User: The target is a phospholipid/glycerol acyltransferase from the PVC group, possibly just one domain of it: MQQISAACLRLLTGLRAEWQGCLPSVEPRVYFANHTSHLDAPAIWASLPSICRATTRPVAAQDYWTAGPFRRFIASRVMNAILIDRKLPTARNNPVTFIRQAIEEGASVIVFPEGTRSPDGQIQEFKSGLYHLARDLPHVEFIPVYLENLNRILPKGEFIPLPIIARATFGAPLGWIESEGRHDFLNRARQSIIALMQQTLIEPMESAPLHPAETFANELA

The starting design is a 90-residue minibinder: GDDDDDDKDKSQKKINDLADMIIMSPIMAHVLIEEIQEDIVEFKAKKAAGDDDGAEATLDAIKEKKKALGAFLFPYFAALILLIEELKNQ

Structure prediction before any mutation:
Amino acid sequence: MQQISAACLRLLTGLRAEWQGCLPSVEPRVYFANHTSHLDAPAIWASLPSICRATTRPVAAQDYWTAGPFRRFIASRVMNAILIDRKLPTARNNPVTFIRQAIEEGASVIVFPEGTRSPDGQIQEFKSGLYHLARDLPHVEFIPVYLENLNRILPKGEFIPLPIIARATFGAPLGWIESEGRHDFLNRARQSIIALMQQTLIEPMESAPLHPAETFANELA
Amino acid sequence: GDDDDDDKDKSQKKINDLADMIIMSPIMAHVLIEEIQEDIVEFKAKKAAGDDDGAEATLDAIKEKKKALGAFLFPYFAALILLIEELKNQ
């Protein structure tokens, strides 16, 4: 039973990190990514090398990650997430301030600048918080990340998760441009993720992980 | 379903919560497996260097991570069973 469970988990945990424009680093960074699922934060975090994971804090929705002891344990004890109340922020409860403070204390962060999960999988317009972080922290590397195939883990109406190959692609640092306004910065940031997505479409994932899960399901029938 | 159907909403929330657990448990297991593999390399290096106290500490860390790995597997299989039962009742 334990051996069968371990084999199934290895088939289901095909998370990969592709470093296309930088190398892994323990120096504080802002990883910014497209967002389609609450599970994007743990997937990107888990794809990092262990030494990077120890100092990287995903930014995530408080209401989801405090609903029950399982989620709370993962958010607080495993990932050390920065939990954000997405209701109307006050001047004293500004998420950008909490994120900046974590970076100044030596952490890297994972942020989702769309502000919400994309309803159709398309990369949405970015909120101004990413610009404010970049303006306040011009020495910090802002790394675009494109996460693919996590949407396929939970296809609508399916009760058995499909085997996955999820890929997190880490691009070149975005760089601060002093003469660039907020709108142009946010568009350039969004376009950097779109470029990674387009590169991924040219180099699709090589294996289809469905065969082992289909074989396993058929034997149970 | 209509917007005011409390039983439908509770069933769909159960399905979503179970699905999230089914996906999240392997993600956490992936992290633990990777860290155990790194610890095994460290254990072997410390044994080869004659650092018996360090090797014993690393072995204890491996044992604790194996316990944690098992603790994620049980909720995974329990969630699969409960999800199948919930889907049968739709």

Where do they meet?

Expert: The binder's first helix lies across a largely hydrophobic target surface that includes Leu39, Trp45, Phe70 and Ile74, forming salt bridges with the target's Arg53 and Arg71. Its second helix reaches the target's Phe70 and Phe159. All structures and binding outcomes here are computed, not measured.

User: Is a variant with glutamate 34 to alanine and phenylalanine 72 to leucine better, worse or the same for binding?

Expert: Worse, by prediction. The binder's Glu34 pairs with the target's Arg53, and its Phe72 rests against the target's Phe70. Alanine removes the charge and leucine the ring, so either could be responsible. The variant has no reliable docked structure to inspect.

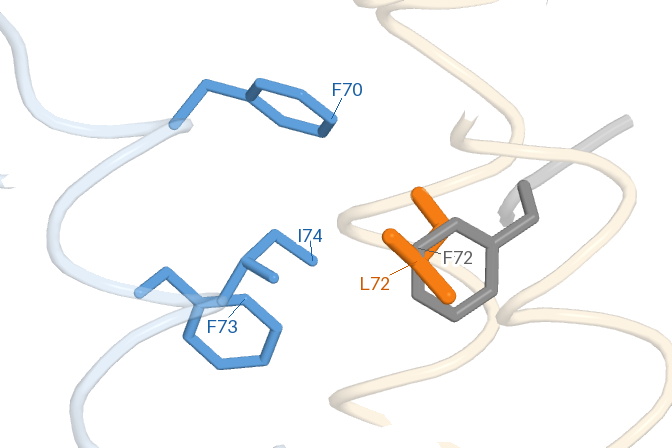
Phenylalanine 72 to leucine near the target's Phe70, Phe73 and Ile74, with the old side chain gray, the new one orange and target residues blue. Only one of the repeated predictions is pictured each time, with dashes for its possible hydrogen bonds; the text counts only contacts that most of the models share.

User: Good or bad for binding: isoleucine 23 to alanine with leucine 87 to tyrosine?

Expert: Bad, the prediction says. The binder's Ile23 nestles among the target's Leu39, Ile153 and Pro161, while its Leu87 meets the target's Phe159. Alanine could leave a gap and tyrosine could crowd its neighbors, but the variant's placement is too uncertain to tell.

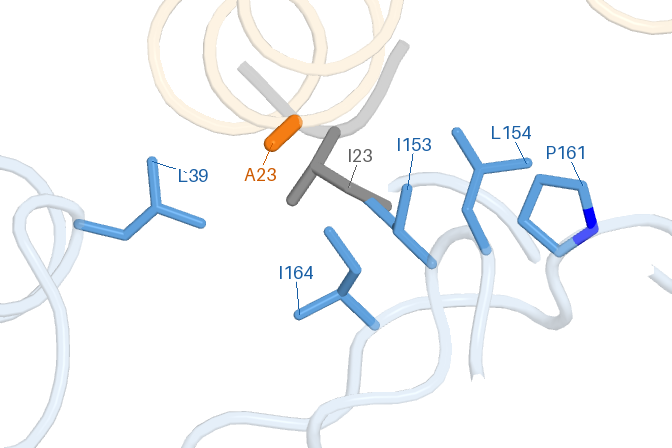
Isoleucine 23 to alanine, near the target's Leu39, Ile153 and Pro161.

User: Is the binder stronger or weaker with isoleucine 22 to phenylalanine and valine 31 to tyrosine?

Expert: It is predicted to be weaker. The binder's Ile22 only grazes the target's Pro161, but Val31 fits against the target's Trp45, Ala46 and Arg53. Tyrosine may be too large there, though the replacements come together and no clear binding arrangement emerges.

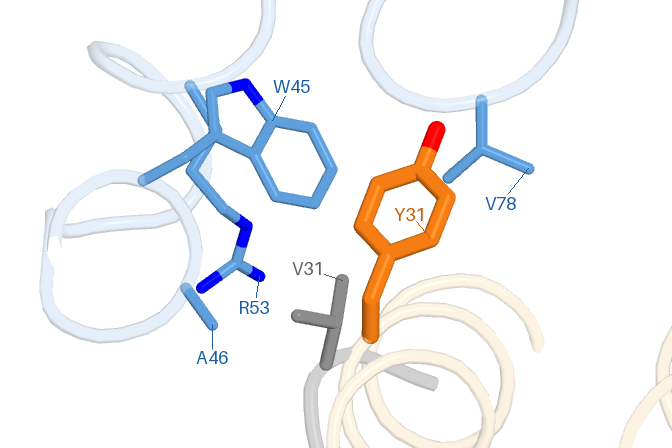
Valine 31 to tyrosine, beside the target's Trp45, Ala46 and Arg53.

User: Does it bind better with isoleucine 23 to leucine and leucine 87 to phenylalanine?

Expert: No, it is expected to bind worse. Both binder positions stay hydrophobic, yet the complex cannot be modelled with confidence. Shape may matter, either where Ile23 meets the target's Leu39 or where Leu87 meets its Phe159.

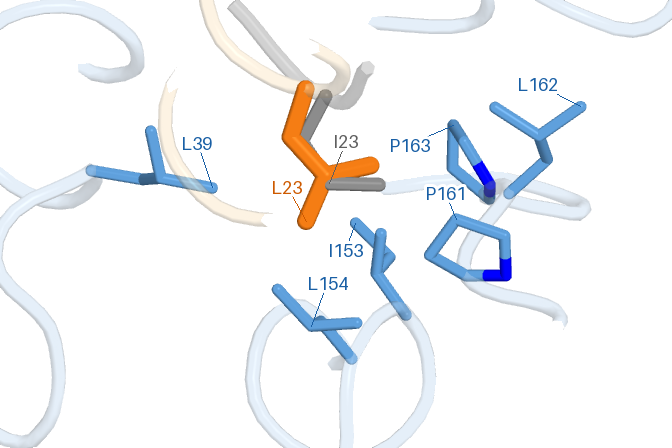
Isoleucine 23 to leucine, near the target's Leu39, Ile153 and Pro161.

User: Does isoleucine 22 to tyrosine with leucine 80 to asparagine weaken the interaction?

Expert: Yes, the modelled interaction weakens, again without a dependable structure. Both original binder residues merely brush the target's Pro161, so lost contacts explain little. Polar asparagine, a poor helix former, might unsettle the binder itself. The starting sequence remains the working design.

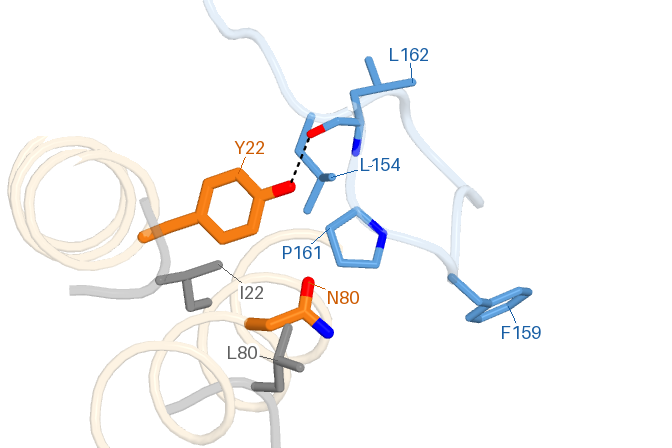
Isoleucine 22 to tyrosine and leucine 80 to asparagine, near the target's Phe159 and Pro161.

User: Does proline 75 to valine help or hurt?

Expert: It helps predicted binding, and this variant becomes the working design. Pro75, in the binder's second helix, has no lasting target contact, and valine just skims the target's Phe70. The binder shifts, bringing its Ile27 against the target's Ala43 and taking its Leu87 off the target's Phe159. Valine restores a backbone hydrogen-bond donor that proline lacks, so the gain may come from a more regular helix.

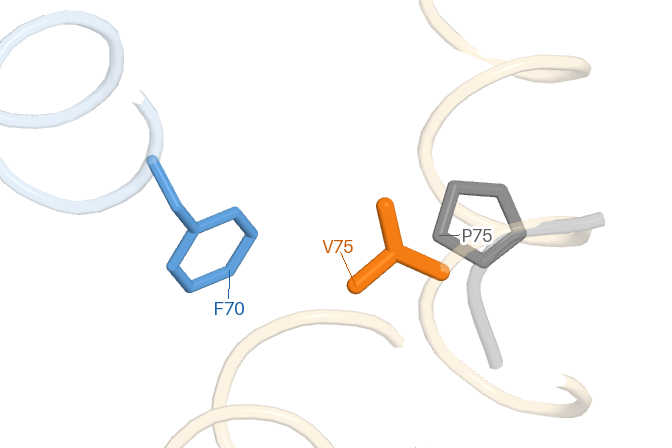
Proline 75 to valine, beside the target's Phe70.

User: Is glutamine 37 to asparagine with glutamate 38 to lysine better, worse or the same as the working design?

Expert: Better in the prediction, so both carry forward. The binder's Gln37 has no stable contact, whereas the shorter Asn37 lies against the target's Gln3 and Ile4 and hydrogen-bonds to the Ile4 backbone. Lys38 gives up Glu38's hydrogen bond to the target's Ser50, which the binder's Glu35 takes over. As the binder resettles, its His30 hydrogen-bonds to the target's Thr13 and its Ile33 meets the target's Ile4. Engaging the target's N-terminus is a plausible cause, though neither replacement is tested alone.

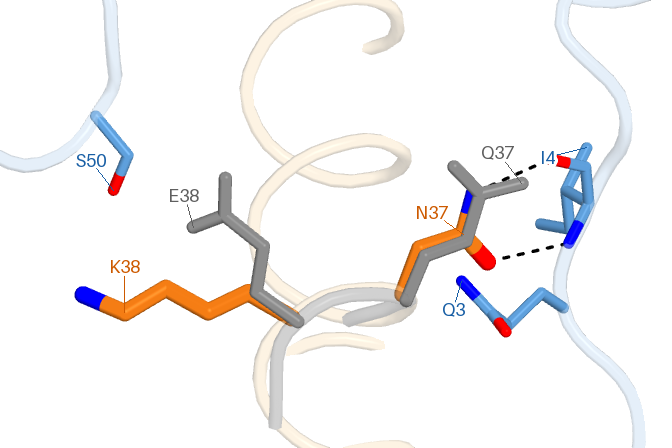
Glutamine 37 to asparagine and glutamate 38 to lysine, with the target's Gln3, Ile4 and Ser50.

User: Good or bad: glutamate 42 to leucine?

Expert: Neither, as computed, and it is not kept. Neither side chain engages the target from this first-helix position, so the added hydrophobic surface has no partner there. The binder's Ile27 loses the target's Ala43 at no evident cost.

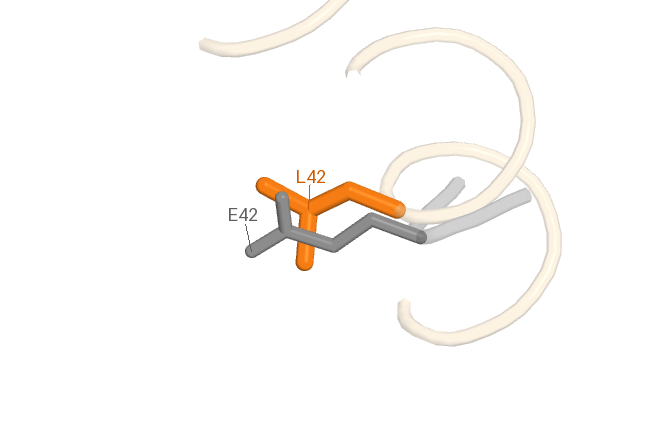
Glutamate 42 to leucine, with no target residue near enough to draw.

User: Stronger or weaker with phenylalanine 72 to leucine on its own?

Expert: Much weaker, according to the prediction. In the working design, the binder's Phe72 spans the target's Phe70, Phe73 and Ile74, while leucine reaches only Phe70. The binder moves and picks up contacts through Met28 and Ala68, but loses others, including His30's hydrogen bond to the target's Thr13. This patch appears to need the broad aromatic ring, which may also help explain the first variant.

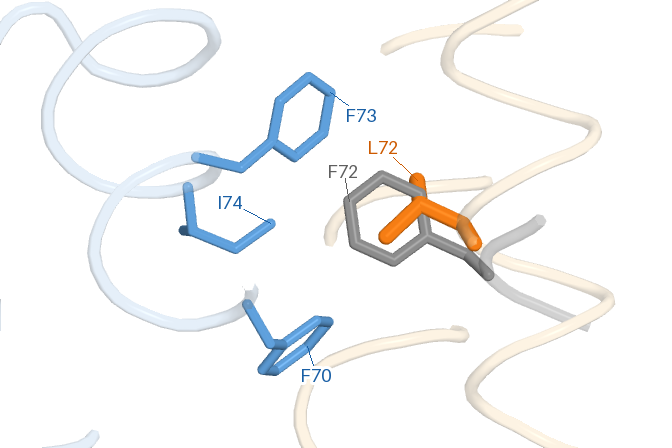
Phenylalanine 72 to leucine, against the target's Phe70, Phe73 and Ile74.

User: Does it bind better with isoleucine 40 to tyrosine and isoleucine 62 to methionine?

Expert: No, predicted binding is worse. The binder's Ile40 touches the target's Met1 and Gln3, and Ile62 reaches Met1 from the second helix. Tyr40 keeps only Met1, and Met62 loses contact. The binder shifts and Asn37 lets go of the target's Ile4, suggesting that the pair fits the N-terminus poorly.

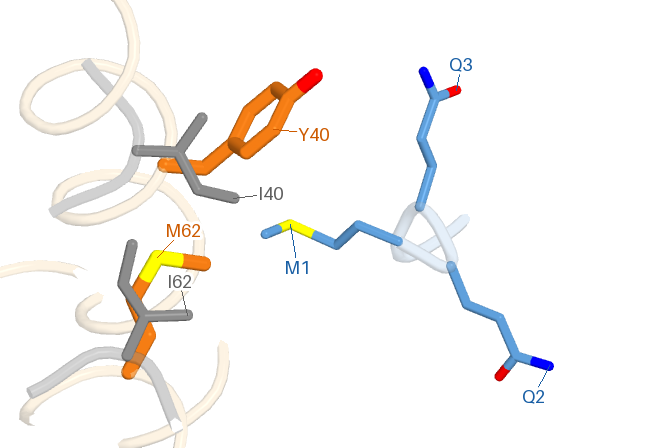
Isoleucine 40 to tyrosine and isoleucine 62 to methionine, by the target's Met1, Gln2 and Gln3.

User: Does isoleucine 40 to valine with phenylalanine 43 to valine weaken the interaction?

Expert: Yes, it is expected to. The binder's Phe43, like Ile40, leans on the target's Met1, and neither valine holds a target contact. The binder repositions, and its Ile33 leaves the target's Ile4. The smaller side chains probably cannot reach, though the blame cannot be divided.

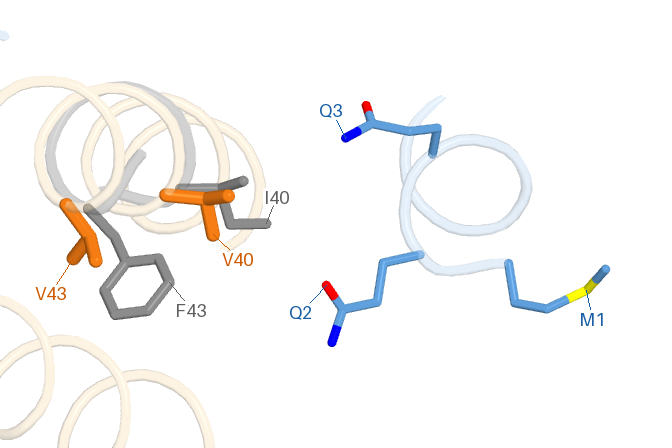
Isoleucine 40 to valine and phenylalanine 43 to valine, by the target's Met1, Gln2 and Gln3.

User: Does leucine 59 to phenylalanine help or hurt?

Expert: Neither, by prediction, so Leu59 stays. From the binder's second helix, the ring turns a glancing touch on the target's Met1 into real packing, and the binder's Leu80 gains the target's Phe159. The contacts do not explain why this brings no benefit.

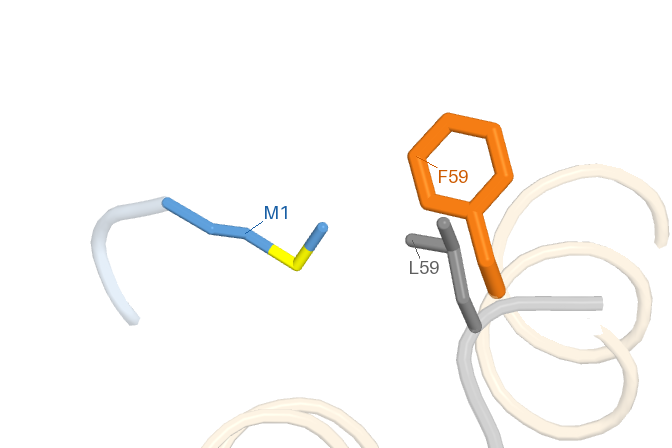
Leucine 59 to phenylalanine, beside the target's Met1.

User: Better, worse or the same with aspartate 20 to isoleucine and isoleucine 23 to asparagine?

Expert: The computed outcome is worse. The binder's Ile20 touches the target's Leu39 and Arg71, but cannot make Asp20's hydrogen bond to the target's Tyr64. Asn23 keeps the target's Leu39 and loses Ile153, while the binder's Met24 comes off the target's Trp65. Each replacement plausibly mismatches its surroundings, one removing a polar partner and the other putting an amide against hydrophobic residues.

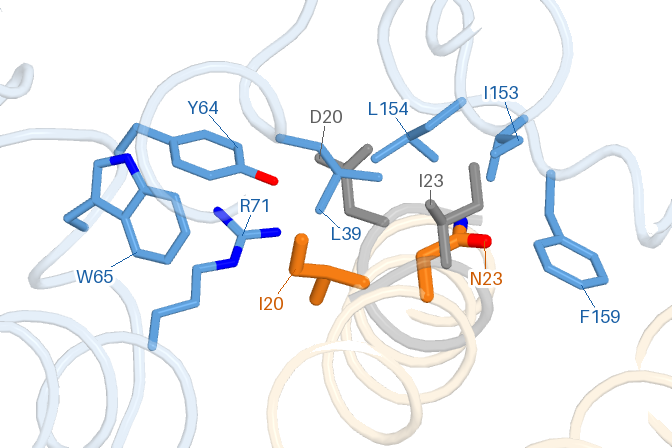
Aspartate 20 to isoleucine and isoleucine 23 to asparagine, near the target's Leu39, Tyr64, Arg71 and Ile153.

User: Good or bad: lysine 38 to glutamate with alanine 68 to leucine?

Expert: Good for predicted binding, making this the working design. The binder's Lys38 hardly reaches the target's Ser50, while the restored glutamate hydrogen-bonds to it in place of Glu35. In the second helix, Leu68 extends to the target's Phe73, which alanine does not steadily touch. Covering that ring is an appealing explanation, but either replacement may contribute.

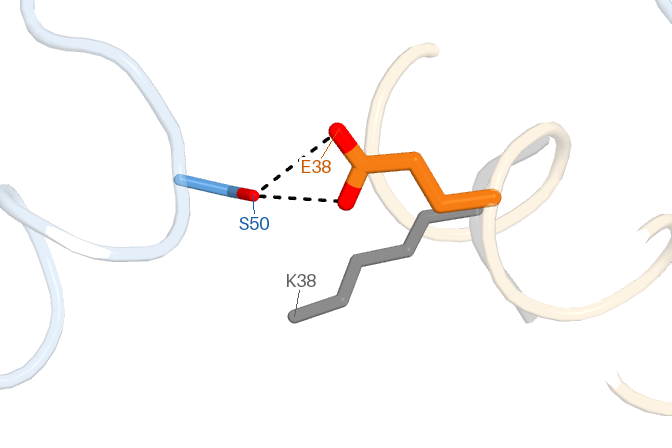
Lysine 38 to glutamate, beside the target's Ser50.

User: Stronger or weaker with isoleucine 33 to valine?

Expert: Neither, it is modelled about on par and is not adopted. The binder's Val33 meets the target's Ile4 and Leu9 just as isoleucine does, so the extra carbon seems dispensable. The binder's Tyr76 also gains the target's Leu162, without clear benefit.

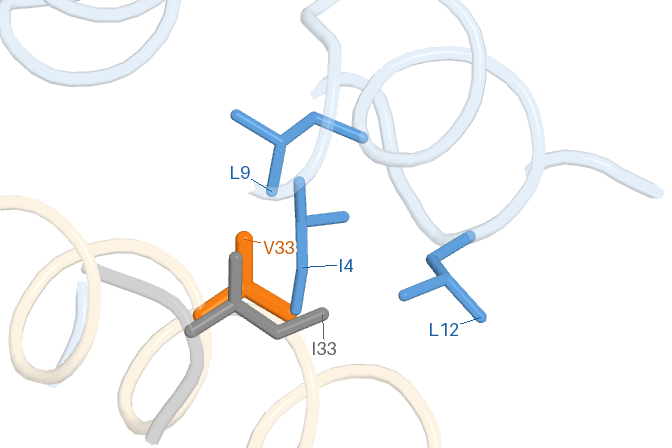
Isoleucine 33 to valine, near the target's Ile4, Leu9 and Leu12.

User: Does it bind better with isoleucine 40 to threonine and glutamate 56 to glutamine?

Expert: No, worse in the prediction. The binder's smaller, polar Thr40 loses the target's Met1 and Gln3, and its His30 and Ile33 come away from the target's Thr13 and Ile4. Binder position 56 makes no lasting contact either way. That points toward position 40, as do the earlier variants there, although none changes it alone.

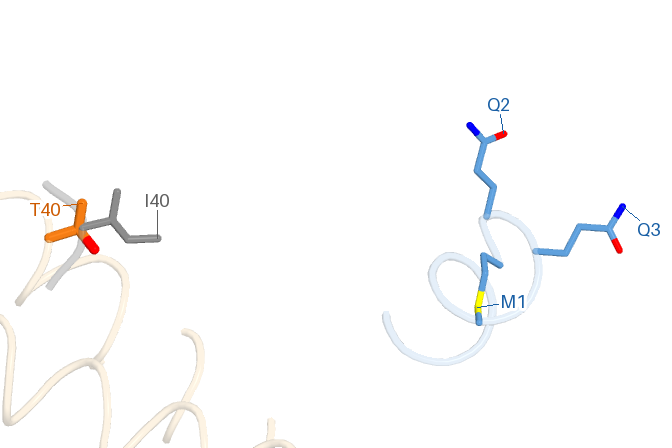
Isoleucine 40 to threonine, by the target's Met1, Gln2 and Gln3.

User: Which design is best overall?

Expert: The one carrying glutamine 37 to asparagine, alanine 68 to leucine and proline 75 to valine, with Glu38 back in place. It is predicted to bind far better than the start, with a confidently modelled interface: GDDDDDDKDKSQKKINDLADMIIMSPIMAHVLIEEINEDIVEFKAKKAAGDDDGAEATLDAIKEKKKLLGAFLFVYFAALILLIEELKNQ

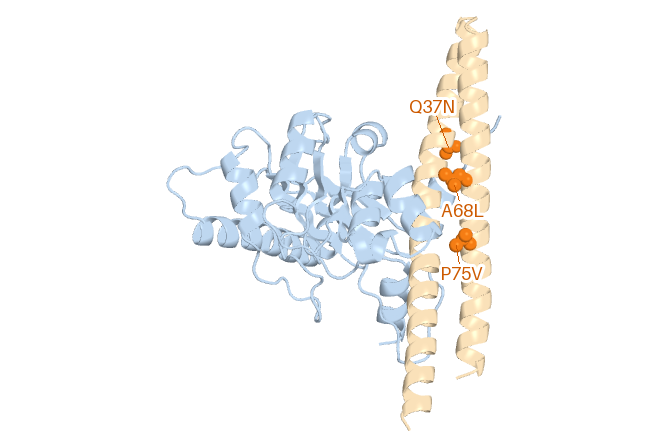
The final complex, with the target pale blue, the binder pale orange and side chains that differ from the start as orange spheres.

User: What does this target want from a binder?

Expert: The predictions favor a hydrophobic center, with the binder's Ile23, Met24, Ile27 and Val31 covering the target's surface around Leu39, Pro42 and Trp45. The clearest preference is for phenylalanine at binder position 72, against the target's Phe70, Phe73 and Ile74. Valine beats proline at nearby position 75, and the best design adds leucine at 68.

At the target's N-terminus, they favor the binder's Asn37 for backbone hydrogen bonding, with Ile40, Phe43 and Ile62 around the target's Met1. Polar partners complete the best model: the binder's Asp17 and Asp20 for the target's Arg71, Glu34 and Glu35 for Arg53, His30 for Thr13 and Glu38 for Ser50.

They argue against shrinking Phe72 and, less firmly because the replacements come in pairs, against changing Ile23 or Ile40, putting rings at binder positions 22, 31 or 87, or removing the acids at 20 and 34. Extra hydrophobic bulk at 42 or 59 brings no predicted gain.